# Designing a minibinder against PyrR

The target is the bifunctional protein PyrR from Desulfarculaceae. The binding site spans part of a helix, a short strand and neighbouring loops, and mixes hydrophobic with charged side chains.

Target sequence: MITPASRQAPKICYNAGHIAKGIDAIARSVVAKRPDPDGLAIIGIHTGGDILLRRIIQAISRRIGRLPVVDVGLLDISFYRDDWSRLSQAPTVRATIIPFDIDERHILLVDDVIFTGRTIRAGLEAIFSLGRPASVDLAVLVDRGHRELPIQPNYVGLTLPTQLQQSVNVFLHEDPQADYALLEDAKYSV

The binder has 63 residues and meets the site with two helices.

Starting sequence: SKKKLFRKIRRKLSSILRKVYKKIAEDAKDNGLSDDEVEKKLWEAFLLYQKIMAVVYYIVILN

The two are predicted to dock like this:
Amino acid sequence: MITPASRQAPKICYNAGHIAKGIDAIARSVVAKRPDPDGLAIIGIHTGGDILLRRIIQAISRRIGRLPVVDVGLLDISFYRDDWSRLSQAPTVRATIIPFDIDERHILLVDDVIFTGRTIRAGLEAIFSLGRPASVDLAVLVDRGHRELPIQPNYVGLTLPTQLQQSVNVFLHEDPQADYALLEDAKYSV
Amino acid sequence: SKKKLFRKIRRKLSSILRKVYKKIAEDAKDNGLSDDEVEKKLWEAFLLYQKIMAVVYYIVILN
Repeated sequence: MITPASRQAPKICYNAGHIAKGIDAIARSVVAKRPDPDGLAIIGIHTGGDILLRRIIQAISRRIGRLPVVDVGLLDISFYRDDWSRLSQAPTVRATIIPFDIDERHILLVDDVIFTGRTIRAGLEAIFSLGRPASVDLAVLVDRGHRELPIQPNYVGLTLPTQLQQSVNVFLHEDPQADYALLEDAKYSV
Repeated sequence: SKKKLFRKIRRKLSSILRKVYKKIAEDAKDNGLSDDEVEKKLWEAFLLYQKIMAVVYYIVILN
């Protein structure tokens, strides 16, 4: 079989054990900074953000010996957030659900993979459009490098050196033993 | 203001949630519940708190 010589098959770069350790590393660092995390507002960036948020909260709970009292939100910053003016394709509608006051809150913004930083910039813009938080910390499960903005996470689960043309995708499941991350070539020629 | 009222309600509800967590732990000990059963009950209480907070936010802030 002949496939394009430069394309690699998708590869599992992290198994469930790696992801669990990464989530625990985030939780450990969050608790180190905030030994009593009650009152945090934790906002996940869609997609899959609800599972990642649950995992981080559960990991925090195991470290402090109780479930923390936190507020949780989901933020949709789909790549079509300003797209009605460009293409006639149907917009993908995703819900932003932040049912609490942003003002004066300490926010933990959560995303699965940080790349250029552009997704995080959009998330910060969306949060500040809702109010003025006291602080925003950033937690990411995977830092794959290749920043194009001066954005650095406060908490990183796993660091993965990658090539620019590669992609990293994280798949979280109800059963954490089914979790994995894929590394694959994505070609943008033409 | 609406935000001041919401924050007051949130503080009350968060205090109630802490008491609910303690009650679940006490009942689990009395009834011999497994660690998995306790975790599930705690998570259910947390999710109910989130739903109540969403309703309160709608009524107090958005309405």

All structures and binding effects described here come from computation, not from experiments. Each mutant is made from, and compared with, the parent, meaning the best design so far. Mutations are always in the binder.

## Helix 2 and the aromatic contacts

Q: In which direction does K40E shift predicted affinity?

A: Upward; affinity likely rises sharply. Lys40, on binder helix 2, has no steady partner, whereas Glu40 forms a salt bridge with target Arg54. Reversing the charge plausibly turns an unfavourable neighbour of this arginine into an attractive one. This mutant becomes the parent.

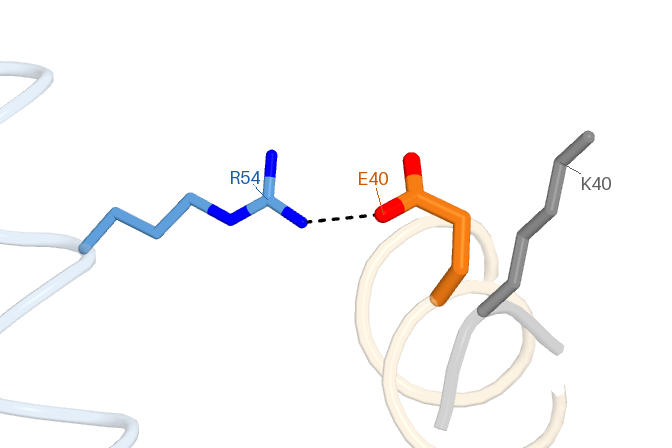
K40E beside target Arg54, with the old side chain gray, the new one orange and target residues blue. Each close-up shows one of several predicted models, with close polar atoms joined by dashes; the text goes by what most predictions agree on, which may be fewer bonds.

Q: What is Y21I+Y57I likely to do to binding?

A: Likely diminish it greatly. In the parent, Tyr21 on helix 1 rests against target Leu67, and Tyr57 on helix 2 against target Pro99 and Phe100. The mutant cannot be placed reliably on the target. Isoleucine may lack the reach of these rings, though neither mutation is tested alone.

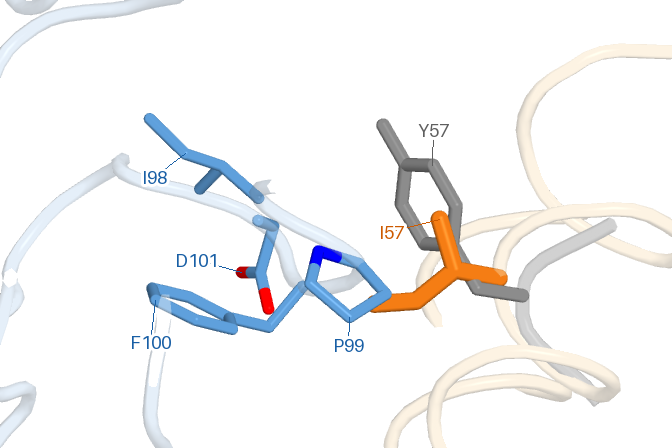
Y57I laid onto the parent's pose, near target Ile98, Pro99, Phe100 and Asp101.

Q: Would L42M+F46L outcompete the parent for the target?

A: No, it is predicted to lose. Leu42 only grazes target Leu67, while Met42 settles against target Arg66 and Leu67. However, Phe46 fits closely against target Ile57, Leu67, Val70 and Val72, and Leu46 merely skims that patch. Binder Gln50 also loses its hydrogen bond to the backbone of target Val70.

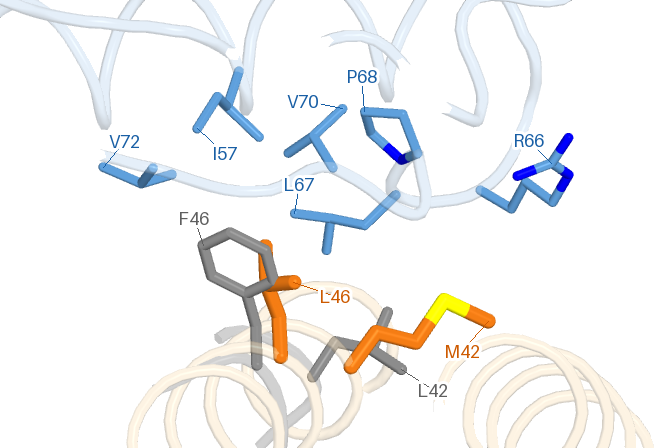
L42M+F46L with target Ile57, Arg66, Leu67, Pro68, Val70 and Val72.

Q: Which way does F46L alone move predicted affinity?

A: Downward; affinity likely drops. Of the ring's partners, Leu46 keeps only target Leu67, and binder Trp43 loses its packing against target Gln58 and Leu67. Leucine is hydrophobic but seems too small for the patch, which could also account for the previous result.

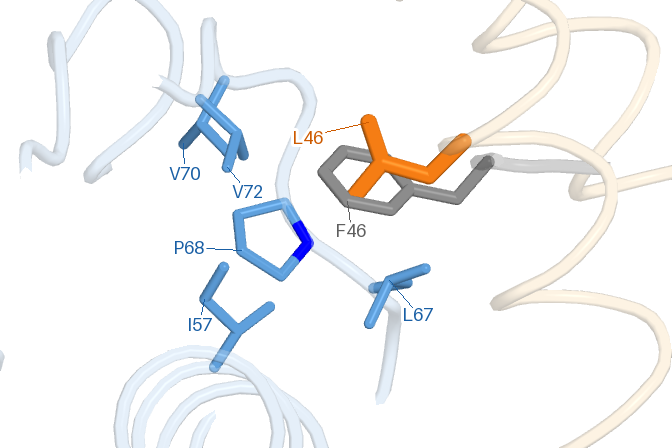
F46L among target Ile57, Leu67, Pro68, Val70 and Val72.

Q: What effect is S14Q+Y21F likely to have on binding?

A: Likely none. On helix 1, Gln14 reaches target Val69 better than Ser14 does, and Phe21 keeps target Leu67 while adding Val69. Meanwhile binder Phe46 loses target Ile57, so gains and losses may cancel. The tyrosine hydroxyl appears dispensable in this pairing, and the parent stays.

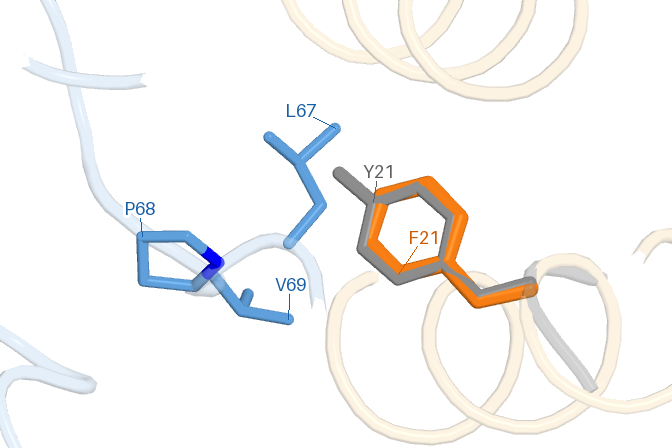
Y21F beside target Leu67, Pro68 and Val69.

Q: Would R18K+W43F beat the parent to the target?

A: No, it is expected to lose badly. The parent's Arg18 pairs with target Asp38 and leans on Val69, while its Trp43 spreads across target Arg54, Ile57, Gln58 and Leu67. No dependable binding arrangement emerges for the mutant. A smaller ring may cover the target helix poorly, but the lysine could also contribute.

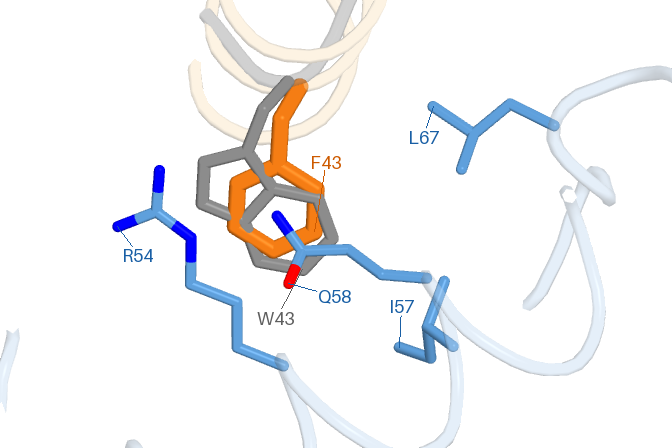
W43F with target Arg54, Ile57, Gln58 and Leu67.

Q: Where does L42I+Y57E take predicted affinity?

A: Downward; affinity likely falls steeply, and the mutant's placement is uncertain. Leu42 has little contact to lose, whereas Tyr57 covers target Pro99 and Phe100. Glutamate would put a negative charge on that nonpolar surface, near target Asp101, making it the likelier cause, though an unproven one.

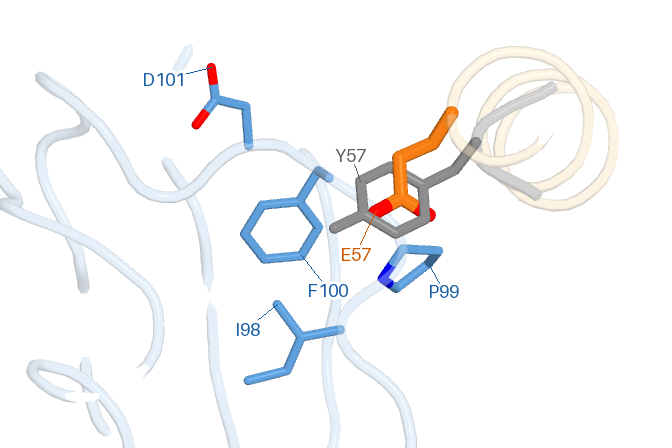
Y57E near target Ile98, Pro99, Phe100 and Asp101.

Q: What is E39D+Y57R likely to do to binding?

A: Likely weaken it severely, with no trustworthy model of the complex. Glu39 on helix 2 lies against target Gln58 and pairs with target Arg62, which the shorter aspartate may not reach. Arginine at binder position 57 may also be a poor substitute for a ring. Their effects cannot be separated.

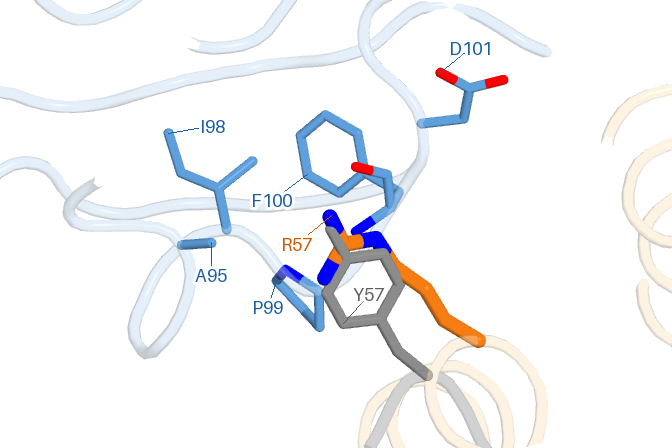
Y57R near target Ala95, Ile98, Pro99, Phe100 and Asp101.

## Helix 1 and the target's loops

Q: Would R7K+R18K outcompete the parent?

A: No, it is predicted to fall behind. Arg7 forms a salt bridge with target Asp101, which Lys7 scarcely reaches. Lys18 retains the arginine's contacts with target Asp38 and Val69. Both mutations preserve charge, so arginine's longer reach or broader hydrogen bonding may matter at one or both positions.

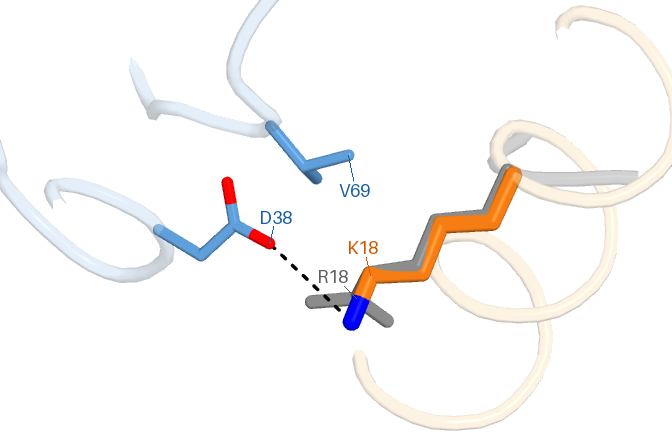
R18K beside target Asp38 and Val69.

Q: In which direction does Y21M+A54W shift predicted affinity?

A: Downward, likely by a wide margin. Met21 still meets target Leu67, and Trp54, like Ala54 on helix 2, meets target Pro99. The contacts do not explain the drop; crowding by tryptophan and loss of the tyrosine ring are both possibilities.

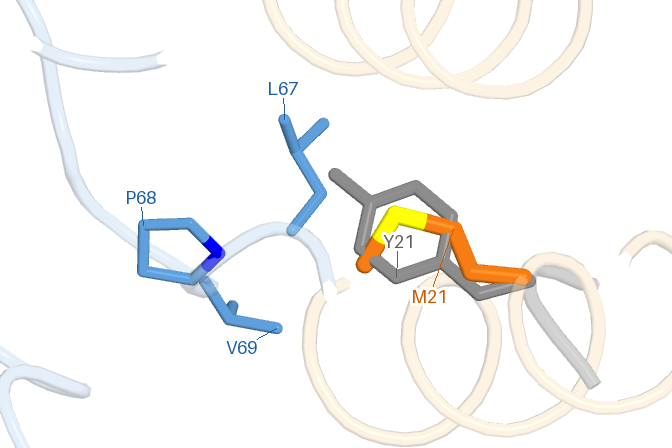
Y21M beside target Leu67, Pro68 and Val69.

Q: How is R7Y+R18K likely to affect binding?

A: It likely diminishes it greatly. The parent's Arg7 and Arg18 pair with target Asp101 and Asp38, respectively, while the mutant finds no convincing position. Tyrosine removes a positive charge facing an acidic loop, which may explain a larger loss than with R7K+R18K.

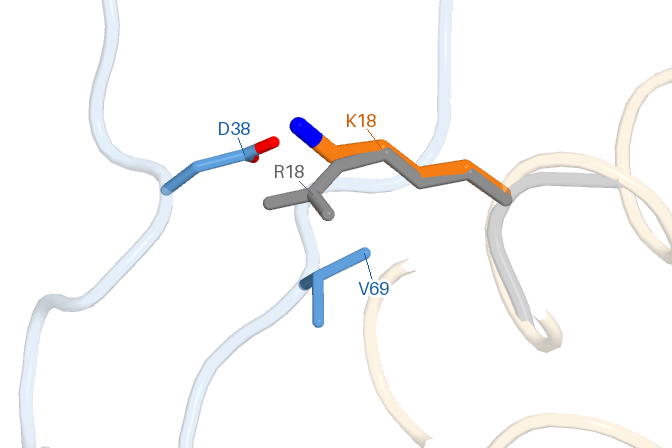
R18K laid onto the parent's pose, near target Asp38 and Val69.

Q: Would R10Q+R18K win against the parent?

A: No, it is expected to lose heavily. Arg10 forms a salt bridge with target Asp101 despite lying near target Arg105. Gln10 instead hydrogen-bonds to target Asp71, and binder Tyr49 loses its own bond to that aspartate. Binder Trp43 also loses target Leu67. Lys18 keeps the old contacts, so suspicion falls on Gln10, although it is not isolated.

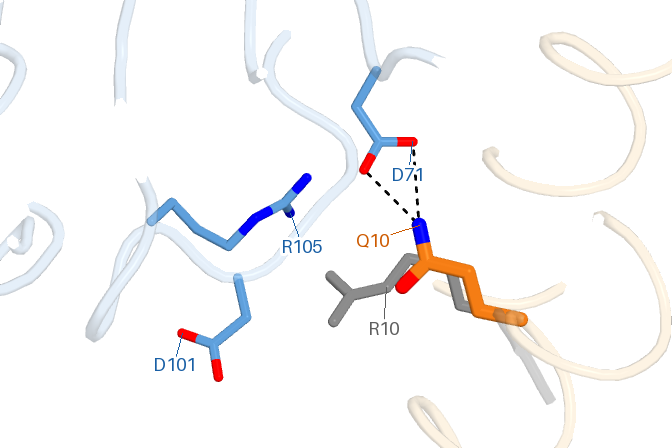
R10Q with target Asp71, Asp101 and Arg105.

Q: Which way does R7K+L42M move predicted affinity?

A: Upward; affinity likely rises. Lys7 pairs with target Glu104 in place of Asp101, and Met42 presses against target Leu67, which Leu42 only brushes. Binder Phe6 and Arg10 gain packing against target Asp101 and Arg105, respectively, although binder Glu40 loses its salt bridge. Both mutations join K40E in the new parent.

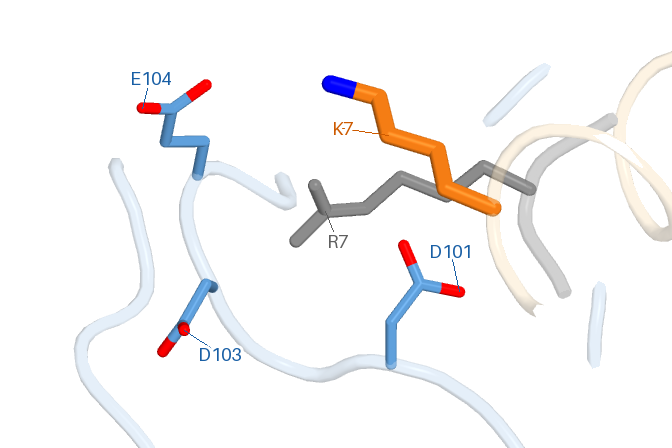
R7K near target Asp101, Asp103 and Glu104.

## Around the hydrophobic patches and the strand

Q: What is the reversal M42L likely to do to binding?

A: Likely diminish it. The firm contact between Met42 and target Leu67 fades to a light touch. This isolates a contribution from methionine, whose longer, flexible side chain presumably reaches where branched leucine cannot. Met42 stays.

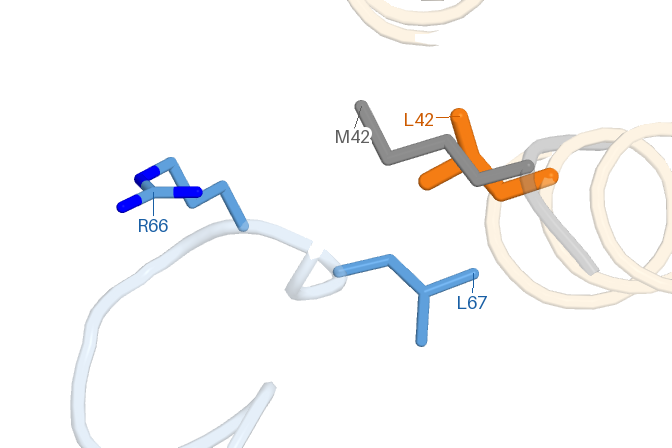
M42L beside target Arg66 and Leu67.

Q: Would F6Y outcompete the parent for the target?

A: No, it is predicted to lose. Phe6 on helix 1 lies against target Phe100 and Asp101, but Tyr6 keeps only Asp101. The binder's Arg10 also loses its bridge to target Asp101, and its Tyr49 the bond to target Asp71. The added hydroxyl may shift the fit in a way that new packing elsewhere does not repay.

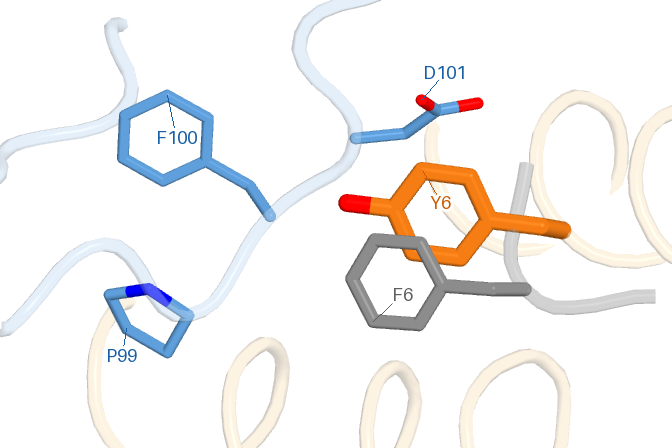
F6Y with target Pro99, Phe100 and Asp101.

Q: Where does F46W+Q50M take predicted affinity?

A: Downward; affinity likely drops sharply, and the complex cannot be modelled reliably. In the parent, Phe46 occupies the hydrophobic patch and Gln50 rests on target Val72. Tryptophan may be too bulky, and methionine lacks an amide for bonding to the target strand. Either could be responsible.

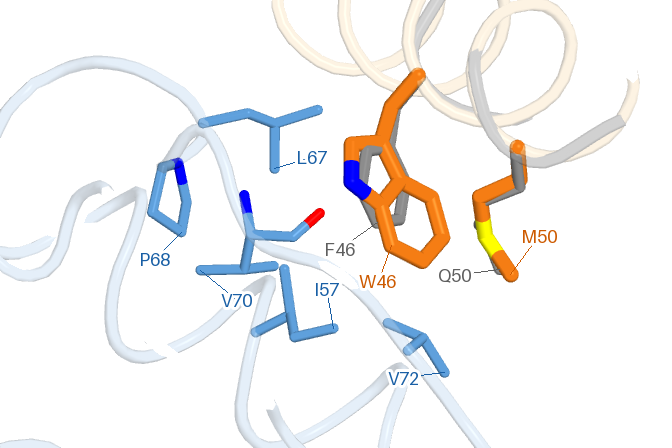
F46W+Q50M laid onto the parent's pose, near target Ile57, Leu67, Pro68, Val70 and Val72.

Q: What is E39H+M53K likely to do to binding?

A: Likely enhance it. Met53 on helix 2 makes only glancing contacts, whereas Lys53 lies along target Phe100 and forms a salt bridge with target Asp71. Binder Arg10 also gains a bridge to that aspartate. Position 39 touches the target lightly both before and after, so lysine is the more plausible contributor, though it is not tested alone. Both mutations are carried forward.

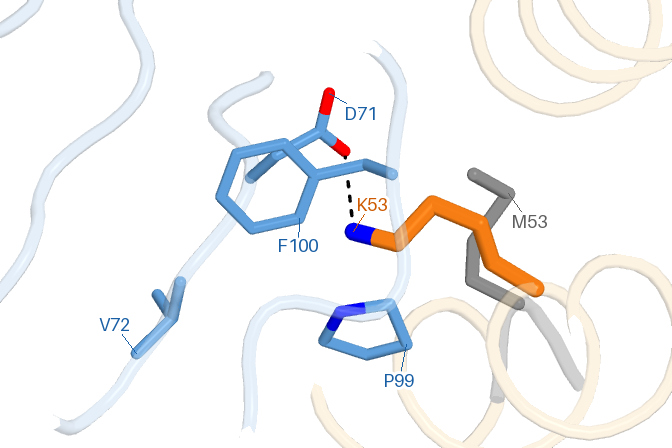
M53K with target Asp71, Val72, Pro99 and Phe100.

Q: Would R10L+R18G win against the parent?

A: No, it is expected to lose by far, and its position on the target is unresolved. Arg10 bridges to target Asp71 and Asp101, and Arg18 to target Asp38. Neither replacement can form salt bridges, and glycine may also destabilize helix 1.

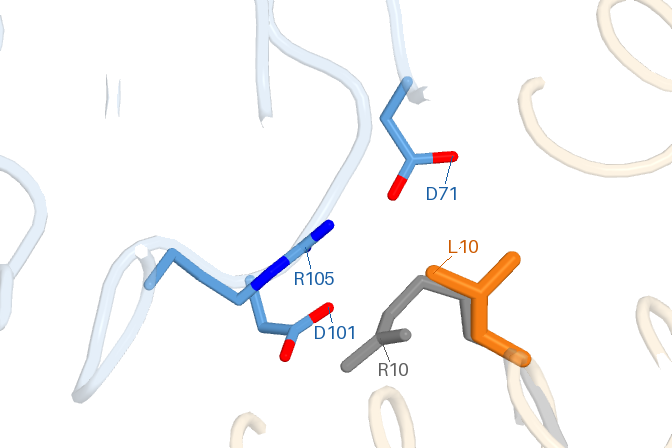
R10L laid onto the parent's pose, near target Asp71, Asp101 and Arg105.

## The whole interface

The best design carries R7K+E39H+K40E+L42M+M53K. It is predicted to bind far better than the start, and its interface is modelled with confidence.

Final sequence: SKKKLFKKIRRKLSSILRKVYKKIAEDAKDNGLSDDEVHEKMWEAFLLYQKIKAVVYYIVILN

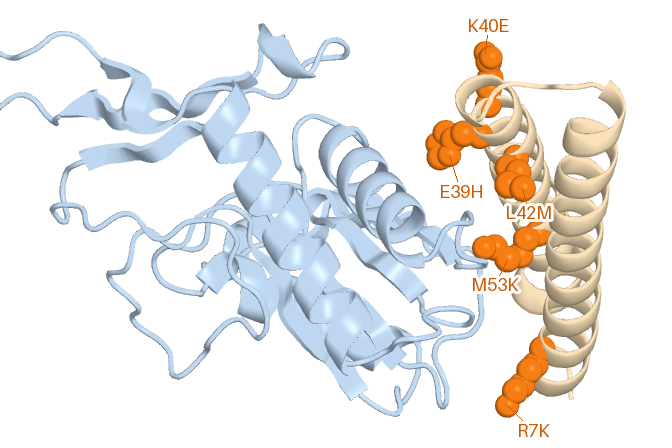
The final complex, with the target pale blue, the binder pale orange and side chains that differ from the start as orange spheres.

The predictions favor well-fitted rings on the target's hydrophobic surfaces. On the binder, Trp43 and Phe46 cover the region around target Ile57 and Leu67, helped by Met42. Phe6 and Tyr57 meet the loop around target Phe100, with the small Ala54 nearby. Either tyrosine or phenylalanine appears to suit binder position 21.

They also favor complementary polar groups: binder Arg10 and Lys53 at target Asp71, binder Arg18 at target Asp38, and binder Tyr49 and Gln50 hydrogen-bonding to the target strand. Glutamate is preferred to lysine at binder position 40, although its salt bridge does not persist in the final model.

The predictions argue against leucine at binder positions 42 and 46 and tyrosine at position 6. Replacing Arg10, Arg18, Trp43 or Tyr57, or putting tryptophan at position 46 or 54, also looks risky, though that evidence comes only from paired mutations.